User: The target is a tail assembly chaperone from unclassified Caudoviricetes.

Target sequence: MSDMKDFFTRSQANEGRRVPLGLPDGTPTEHWLHIIGLDSDRFRRANFNYSKRLRELQDMETPEQKVEKGEELLRELQAHLVTSWSFDTECTVENVAQFFKEAPHIASMVDTLAGNRKFFATASMSGSPSTPKRSSNSAKGRKGRK

Starting binder: MSEEELREEIEDLIEQVKEHIEIAEEIIEEIEEALESSDPSSSEAEAFRKFLRFVRRVLSQLYAELRYLEELRRRLQ

Predicted starting complex, target first:
């Protein structure tokens, strides 16, 4: 039987989940990120604060410049999805944004997982990727819904 | 916080969200026009599409926030 708490997507997104990191070739590492969901309070606040910075794009002369600046703002916004990590460098928005700039495949993975509510629904019970279903892989996102 | 101070804060947030929505919609329109005039297979067009997906998601969240704030305002009247 489902419990009422199983429907608490915001609370689950706030709690977040640890994600192991692999190298681009798939080799596992000891490193990890702790990520929160798009429904989280922290990310909703970050989204609001960064949406006002879209004004900075209006000062750009060309669409290409707007996109370049916008991608910089995007990395800063997405960096709020990471609340802690295994690296020795301090986990700040600035440091995470720089990491995403240098590791775009990880930025893509974080964005995909953060938008997948099912990923956070099993956070307290899930600690092992030993039985991932191919159709329910958290990296895919199922319907593009937030 | 007084009830009147809360109403004023909600109105301020509503205005801010509306301003952000207008800016995002303007940017989207400009990039969509640039995309229509670009080579669809170019890396430039790919960058435009990627950026549009991001801004549209930001915009969707802003609309959700606006709807929530407007409902909260209605309940406080």
């Amino acid at each position: 039987m489902s419990d009422m708490k199983d429907f608490f997507t915001r609370s689950q997104a706030n709690e977040g989940r640890r994600v192991p990191l692999g190298l681009p070739d798939g080799t596992p590492t000891e490193h990890w990120l702790h990520i929160i969901g798009l429904d989280s309070d922290r990310f909703r606040r970050a989204n609001f604060n960064y949406s006002k910075r879209l004004r900075e794009l209006q000062d750009m002369e060309t669409p290409e410049q707007k996109v370049e600046k916008g991608e910089e703002l995007l990395r800063e916004l997405q960096a709020h999805l990471v609340t802690s990590w295994s690296f020795d460098t301090e986990c700040t928005v600035e440091n995470v944004a720089q990491f995403f700039k240098e590791a775009p495949h990880i930025a893509s993975m974080v964005d995909t997982l953060a938008g997948n509510r099912k990923f956070f629904a099993t956070a307290s019970m899930s600690g092992s990727p030993s039985t991932p279903k191919r159709s329910s892989n958290s990296a895919k996102g199922r319907k593009g819904r937030k | 916080m007084s009830e009147e101070e809360l109403r004023e804060e909600i109105e301020d947030l509503i205005e801010q969200v509306k301003e952000h929505i207008e800016i995002a919609e303007e940017i989207i329109e400009e990039i969509e026009e640039a995309l229509e005039s670009s080579d669809p297979s170019s890396s430039e067009a790919e960058a435009f599409r990627k950026f549009l997906r991001f801004v549209r998601r930001v915009l969707s969240q802003l609309y959700a926030e606006l709807r929530y704030l407007e409902e909260l305002r209605r309940r406080l009247q």

Advisor: All structures and binding effects here are computed rather than measured, and may be mistaken.

User: What do F48H and E65D do in the binder's second helix?

Advisor: They are expected to reduce affinity greatly. Binder F48 rests against target P63, E64 and V67, whereas histidine reaches only V67. Binder E30 and I31 also lose some packing. D65 keeps the salt bridge to target R44, so F48H seems the likelier cause, though neither replacement is isolated.

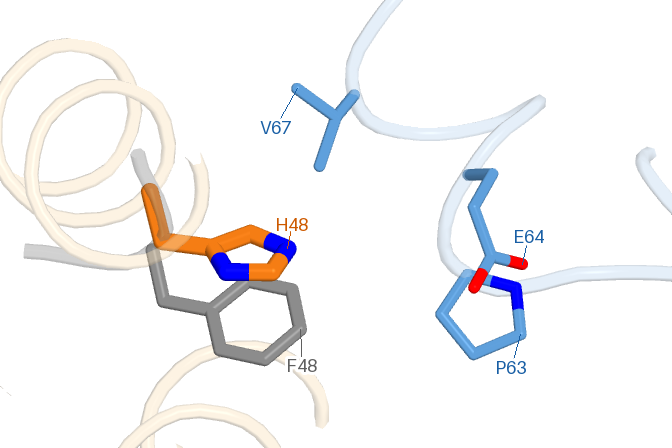
F48H beside target P63, E64 and V67, with the old side chain gray, the new one orange and target residues blue. Each close-up shows one of several predicted models, with close polar atoms joined by dashes; the text goes by what most predictions agree on, which may be fewer bonds.

User: What about H20M in the first helix, with R57Y and S60E in the second?

Advisor: This design is expected to reduce affinity. M20 still meets target F48, S51 and K52 but lacks histidine's hydrogen bond to S51. Y57 adds contact with target F43 while surrendering arginine's salt bridge to target D111. Position 60 makes no lasting contact either way. The lost polar interactions may explain the decline.

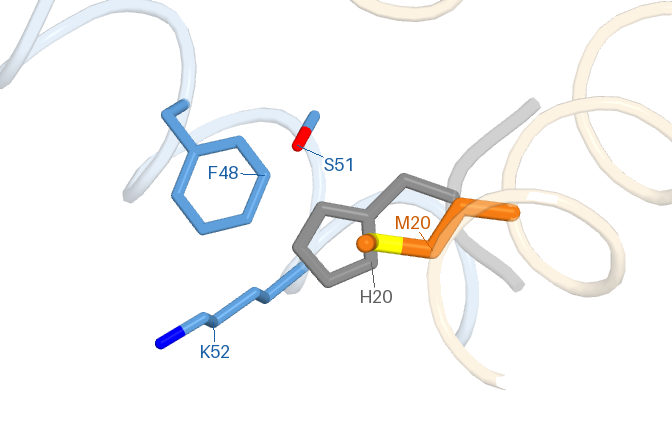
H20M with target F48, S51 and K52.

User: How do E19K, A34S and A47F fare?

Advisor: A large reduction in affinity is expected. Originally, binder E19 pairs with target R55, A34 touches target P63, and A47 grazes target V67 and E71. The altered binder cannot be placed reliably, so its contacts are unknown. Repulsion between K19 and target R55 is only a possibility.

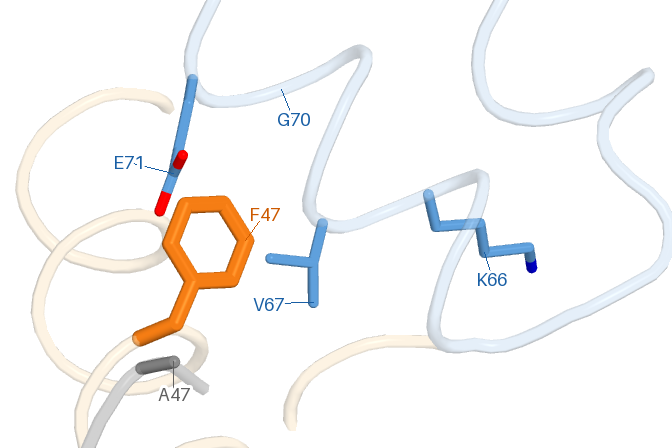
A47F with target K66, V67, G70 and E71.

User: And E44N alone, early in the second helix?

Advisor: It is expected to enhance affinity, and this becomes the working design. Binder E44 lies against target E64, bringing negative charges together. The shorter, neutral asparagine hardly meets that glutamate, suggesting that relief from repulsion outweighs the lost packing.

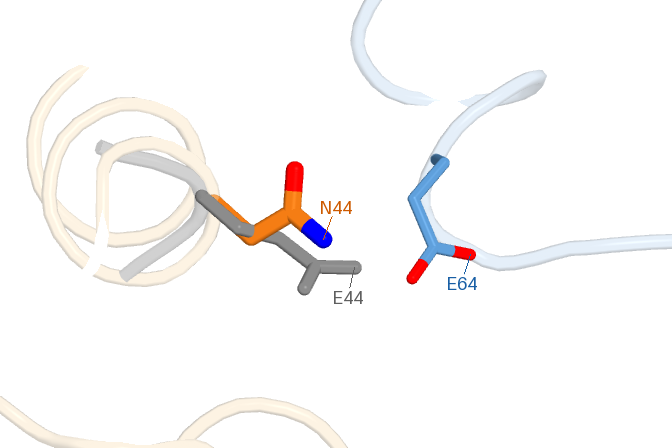
E44N with target E64.

User: What happens with F51A and F54Y, midway along that helix?

Advisor: Together they are expected to reduce affinity sharply. Binder F51 spans target L57, V67 and G70, but alanine retains only V67, and binder I31 loses target P63 and K66. Y54 keeps target L74 and L77 and adds G70 and L73. That wider reach apparently cannot make up for removing a large hydrophobic ring, although tyrosine's hydroxyl could carry its own cost.

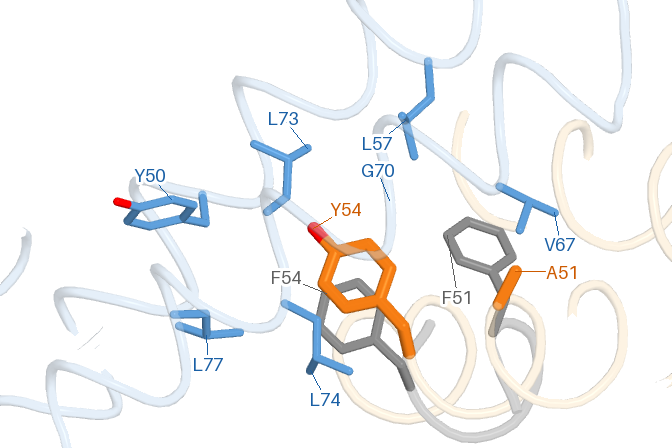
F54Y and F51A with target L57, V67, G70, L73, L74 and L77.

User: Suppose the binder takes E26N and R57H.

Advisor: Affinity is expected to be much reduced. In the first helix, N26 loses glutamate's hydrogen bond to target Q58. H57 stays against target L38 but drops the salt bridge to target D111, plausibly because histidine is shorter than arginine and mostly uncharged.

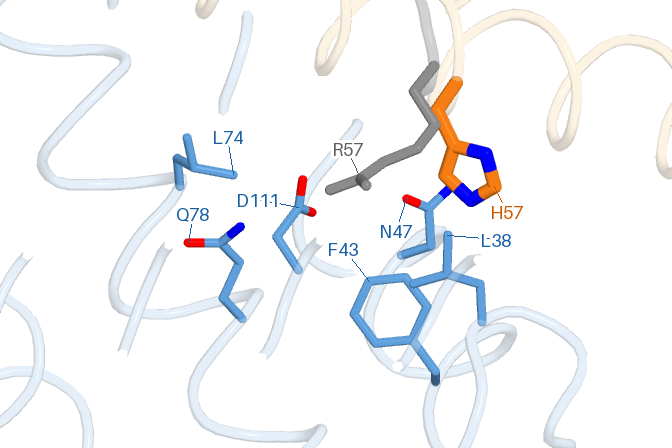
R57H with target residues including L38 and D111.

User: What about E26Q, A47Y and F48M?

Advisor: These are expected to reduce affinity substantially. Q26 preserves the hydrogen bond to target Q58, and Y47 only brushes target V67. M48 holds target E64 and V67 but misses P63, while binder E30 loses packing against target K66. Binder N44 gains a hydrogen bond to target E64, evidently too little to compensate. As with F48H, this patch may prefer phenylalanine's broad, nonpolar ring.

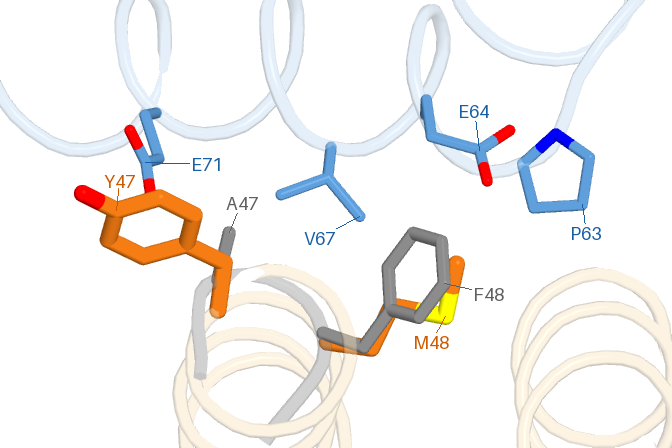
F48M and A47Y with target P63, E64, V67 and E71.

User: How does a design with H20Y, N44K and Q61F compare?

Advisor: It is expected to enhance affinity, and all three replacements enter the working design. K44 forms a salt bridge with target E64, putting attraction where the starting binder had repulsion. Y20 covers target F48, S51 and K52 without histidine's hydrogen bond. In the second helix, Q61 touches target F43 and N47 and hydrogen bonds to the L38 backbone, whereas F61 lies against target R44, N47 and F48. Both charge pairing and aromatic packing could contribute.

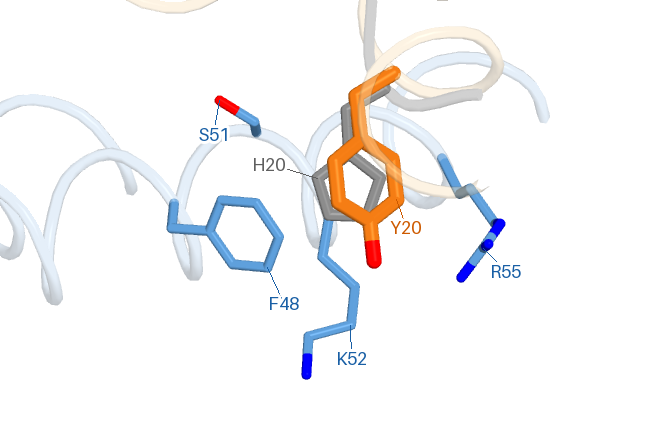
H20Y with target F48, S51, K52 and R55.

User: What do I27L and V58I do, one on each binder helix?

Advisor: Enhanced affinity is expected, so both are carried forward. L27 meets target L54 and L57 just as isoleucine does. The larger I58 contacts target S51 in place of Y50, and binder F54 picks up target L73. A snugger fit is plausible, but neither replacement can be credited alone.

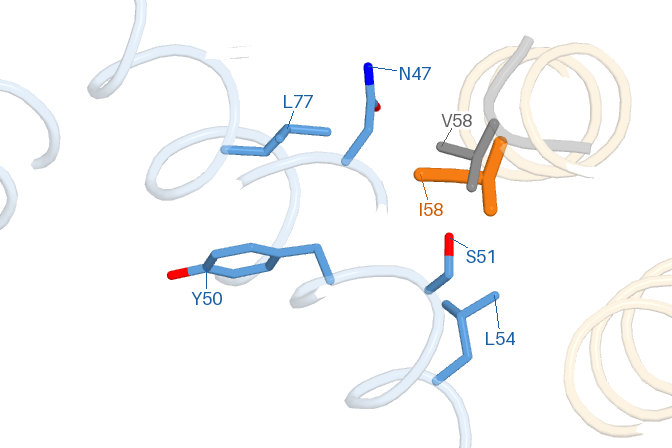
V58I with target N47, Y50, S51, L54 and L77.

User: And Y20Q with I23T, in the first helix?

Advisor: The pair is expected to reduce affinity. Q20 keeps target S51 and K52 but loses F48, while T23 keeps target L54 and Q58 but loses R55. Binder F54 also parts from target L73. These smaller, more polar side chains probably cover the target's helix less well.

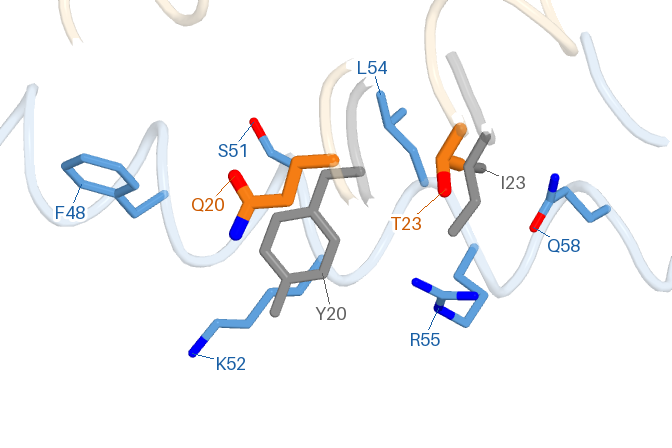
Y20Q and I23T with target F48, S51, K52, L54, R55 and Q58.

User: What comes of L13M and A47F in the binder?

Advisor: They are expected to reduce affinity markedly. In the first helix, L13 skims target F48, and methionine has no stable contact. F47 settles against target V67, which alanine scarcely reaches. These contacts do not explain so large a drop.

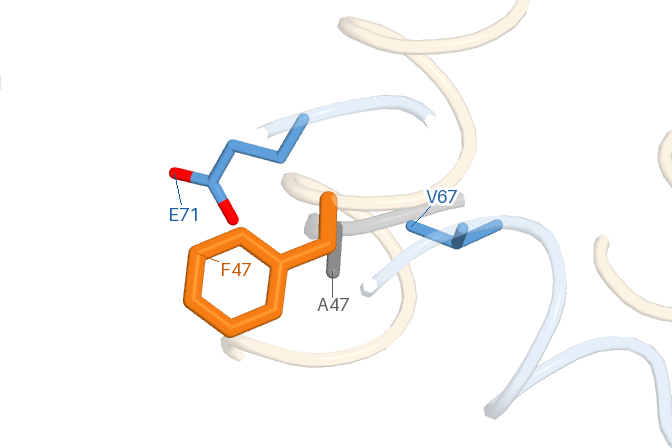
A47F with target V67 and E71.

User: How about I31V, A34N and F51L?

Advisor: A steep reduction in affinity is expected. Late in the first helix, V31 loses target P63, though N34 still touches it. L51 keeps target V67 but trades L57 and G70 for K66. Binder K44 and F48 lose packing against target E64, while binder L27, A47 and F54 gain contacts elsewhere. As with F51A, the missing ring may matter, though shortening position 31 could too.

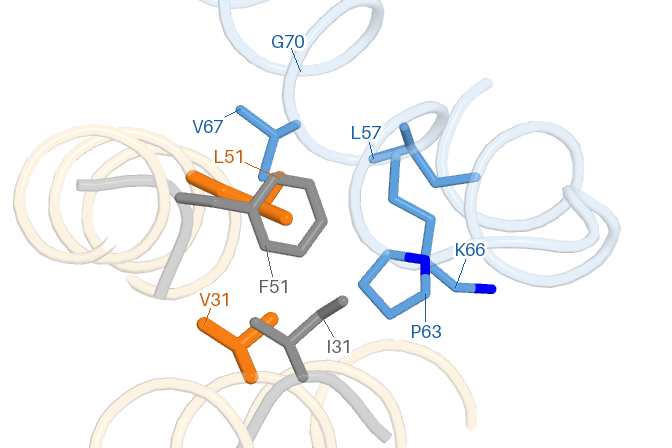
F51L and I31V with target L57, P63, K66, V67 and G70.

User: What does E65A do by itself, late in the second helix?

Advisor: This replacement is expected to reduce affinity. Alanine cannot make glutamate's salt bridge to target R44. Binder I58 gains contact with target L54, but the charge pair appears to be worth more.

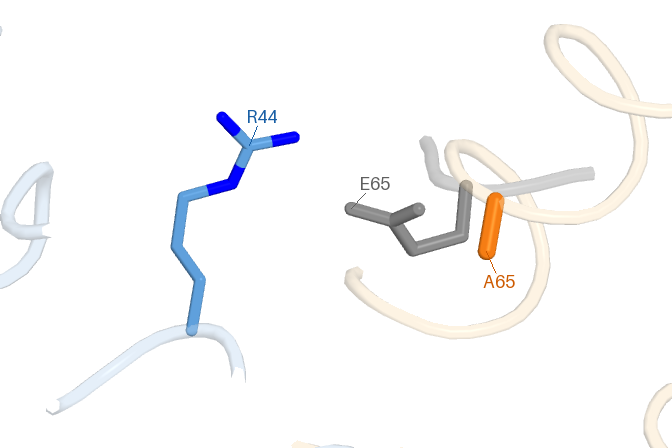
E65A with target R44.

User: And the binder replacement I31L?

Advisor: It is expected to reduce affinity. I31 sits against target P63, whereas leucine only grazes P63 and V67, and binder F54 loses target L73. Since the side chains are equal in size, their branching probably makes the difference.

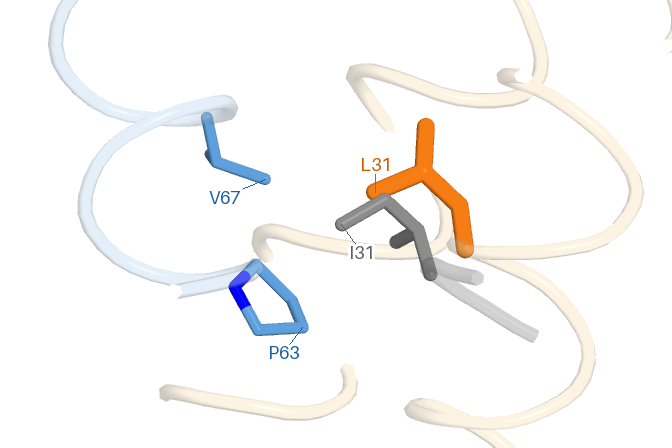
I31L with target P63 and V67.

User: What happens with I21M, A47R and Y68E?

Advisor: They are expected to enhance affinity, and all join the working design. R47 turns alanine's glancing contact with target E71 into a salt bridge. Farther along the second helix, Y68 has no lasting partner, but E68 pairs with target R44 alongside binder E65. Position 21, in the first helix, stays off the interface. The new charge pairs are the likeliest explanation, though their shares are unknown.

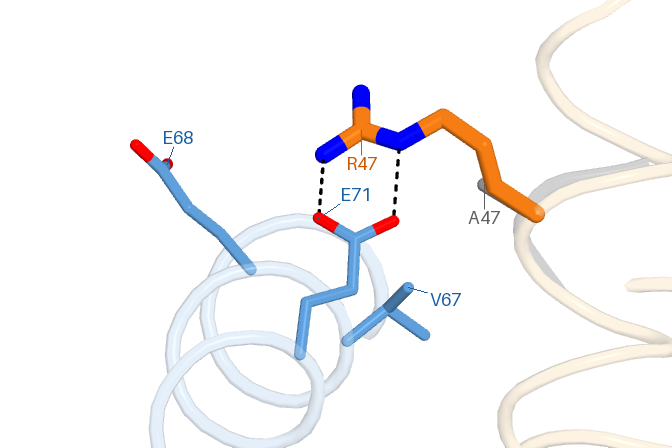
A47R with target V67, E68 and E71.

User: What about E26P, within the first helix?

Advisor: Affinity is expected to stay about the same, and the working design keeps E26. By now that glutamate only brushes target Q58, and proline makes no steady contact, so there may be little to lose. Proline often disrupts helices, but no clear penalty appears here.

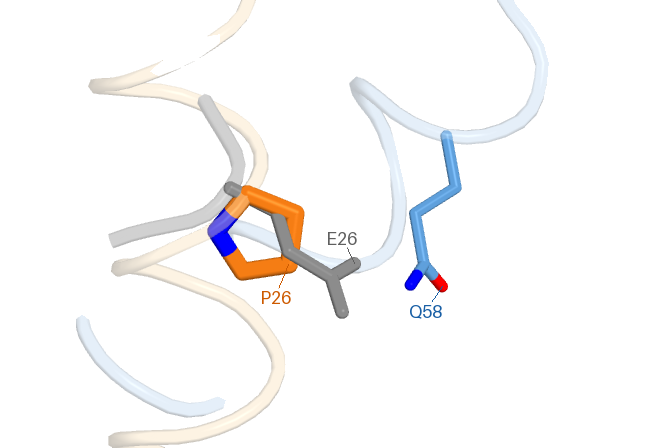
E26P with target Q58.

User: Which design comes out best, and what does this target want from a binder?

Advisor: The best carries H20Y, I21M, I27L, E44K, A47R, V58I, Q61F and Y68E. Together they are expected to enhance affinity greatly over the start, and the interface is modelled with confidence.

Final binder: MSEEELREEIEDLIEQVKEYMEIAEELIEEIEEALESSDPSSSKAERFRKFLRFVRRILSFLYAELRELEELRRRLQ

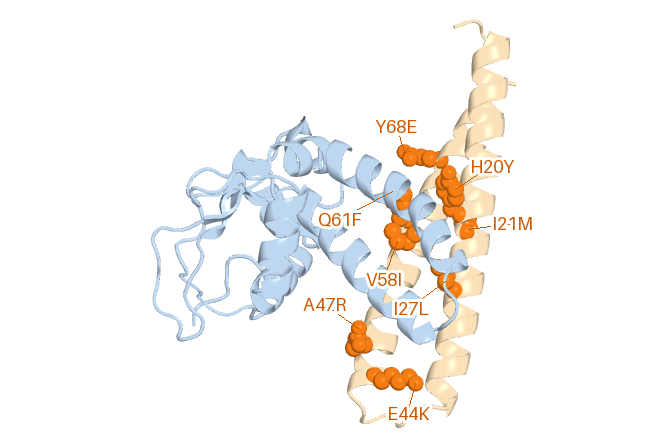
The final complex, with the target pale blue, the binder pale orange and side chains that differ from the start as orange spheres.

The predictions favor broad hydrophobic coverage from both binder helices. Binder F48, F51 and F54 cover the target helix running through P63, V67, G70 and L74. Aromatic Y20 and F61 both meet target F48, while aliphatic I23, L27, I31, I58 and L62 fit against target S51, L54, L57 and P63.

They also favor complementary charges around that core: acidic binder residues at 19 and 30 for target R55 and K66, and at 65 and 68 for target R44, with basic ones at 44, 47 and 57 for target E64, E71 and D111.

Single replacements argue against glutamate at binder position 44, leucine at 31 and alanine at 65. Less certainly, because the replacements come in groups, the predictions disfavor losing phenylalanine at 48 or 51, the ring at 20 or arginine at 57, and placing an aromatic side chain at 47.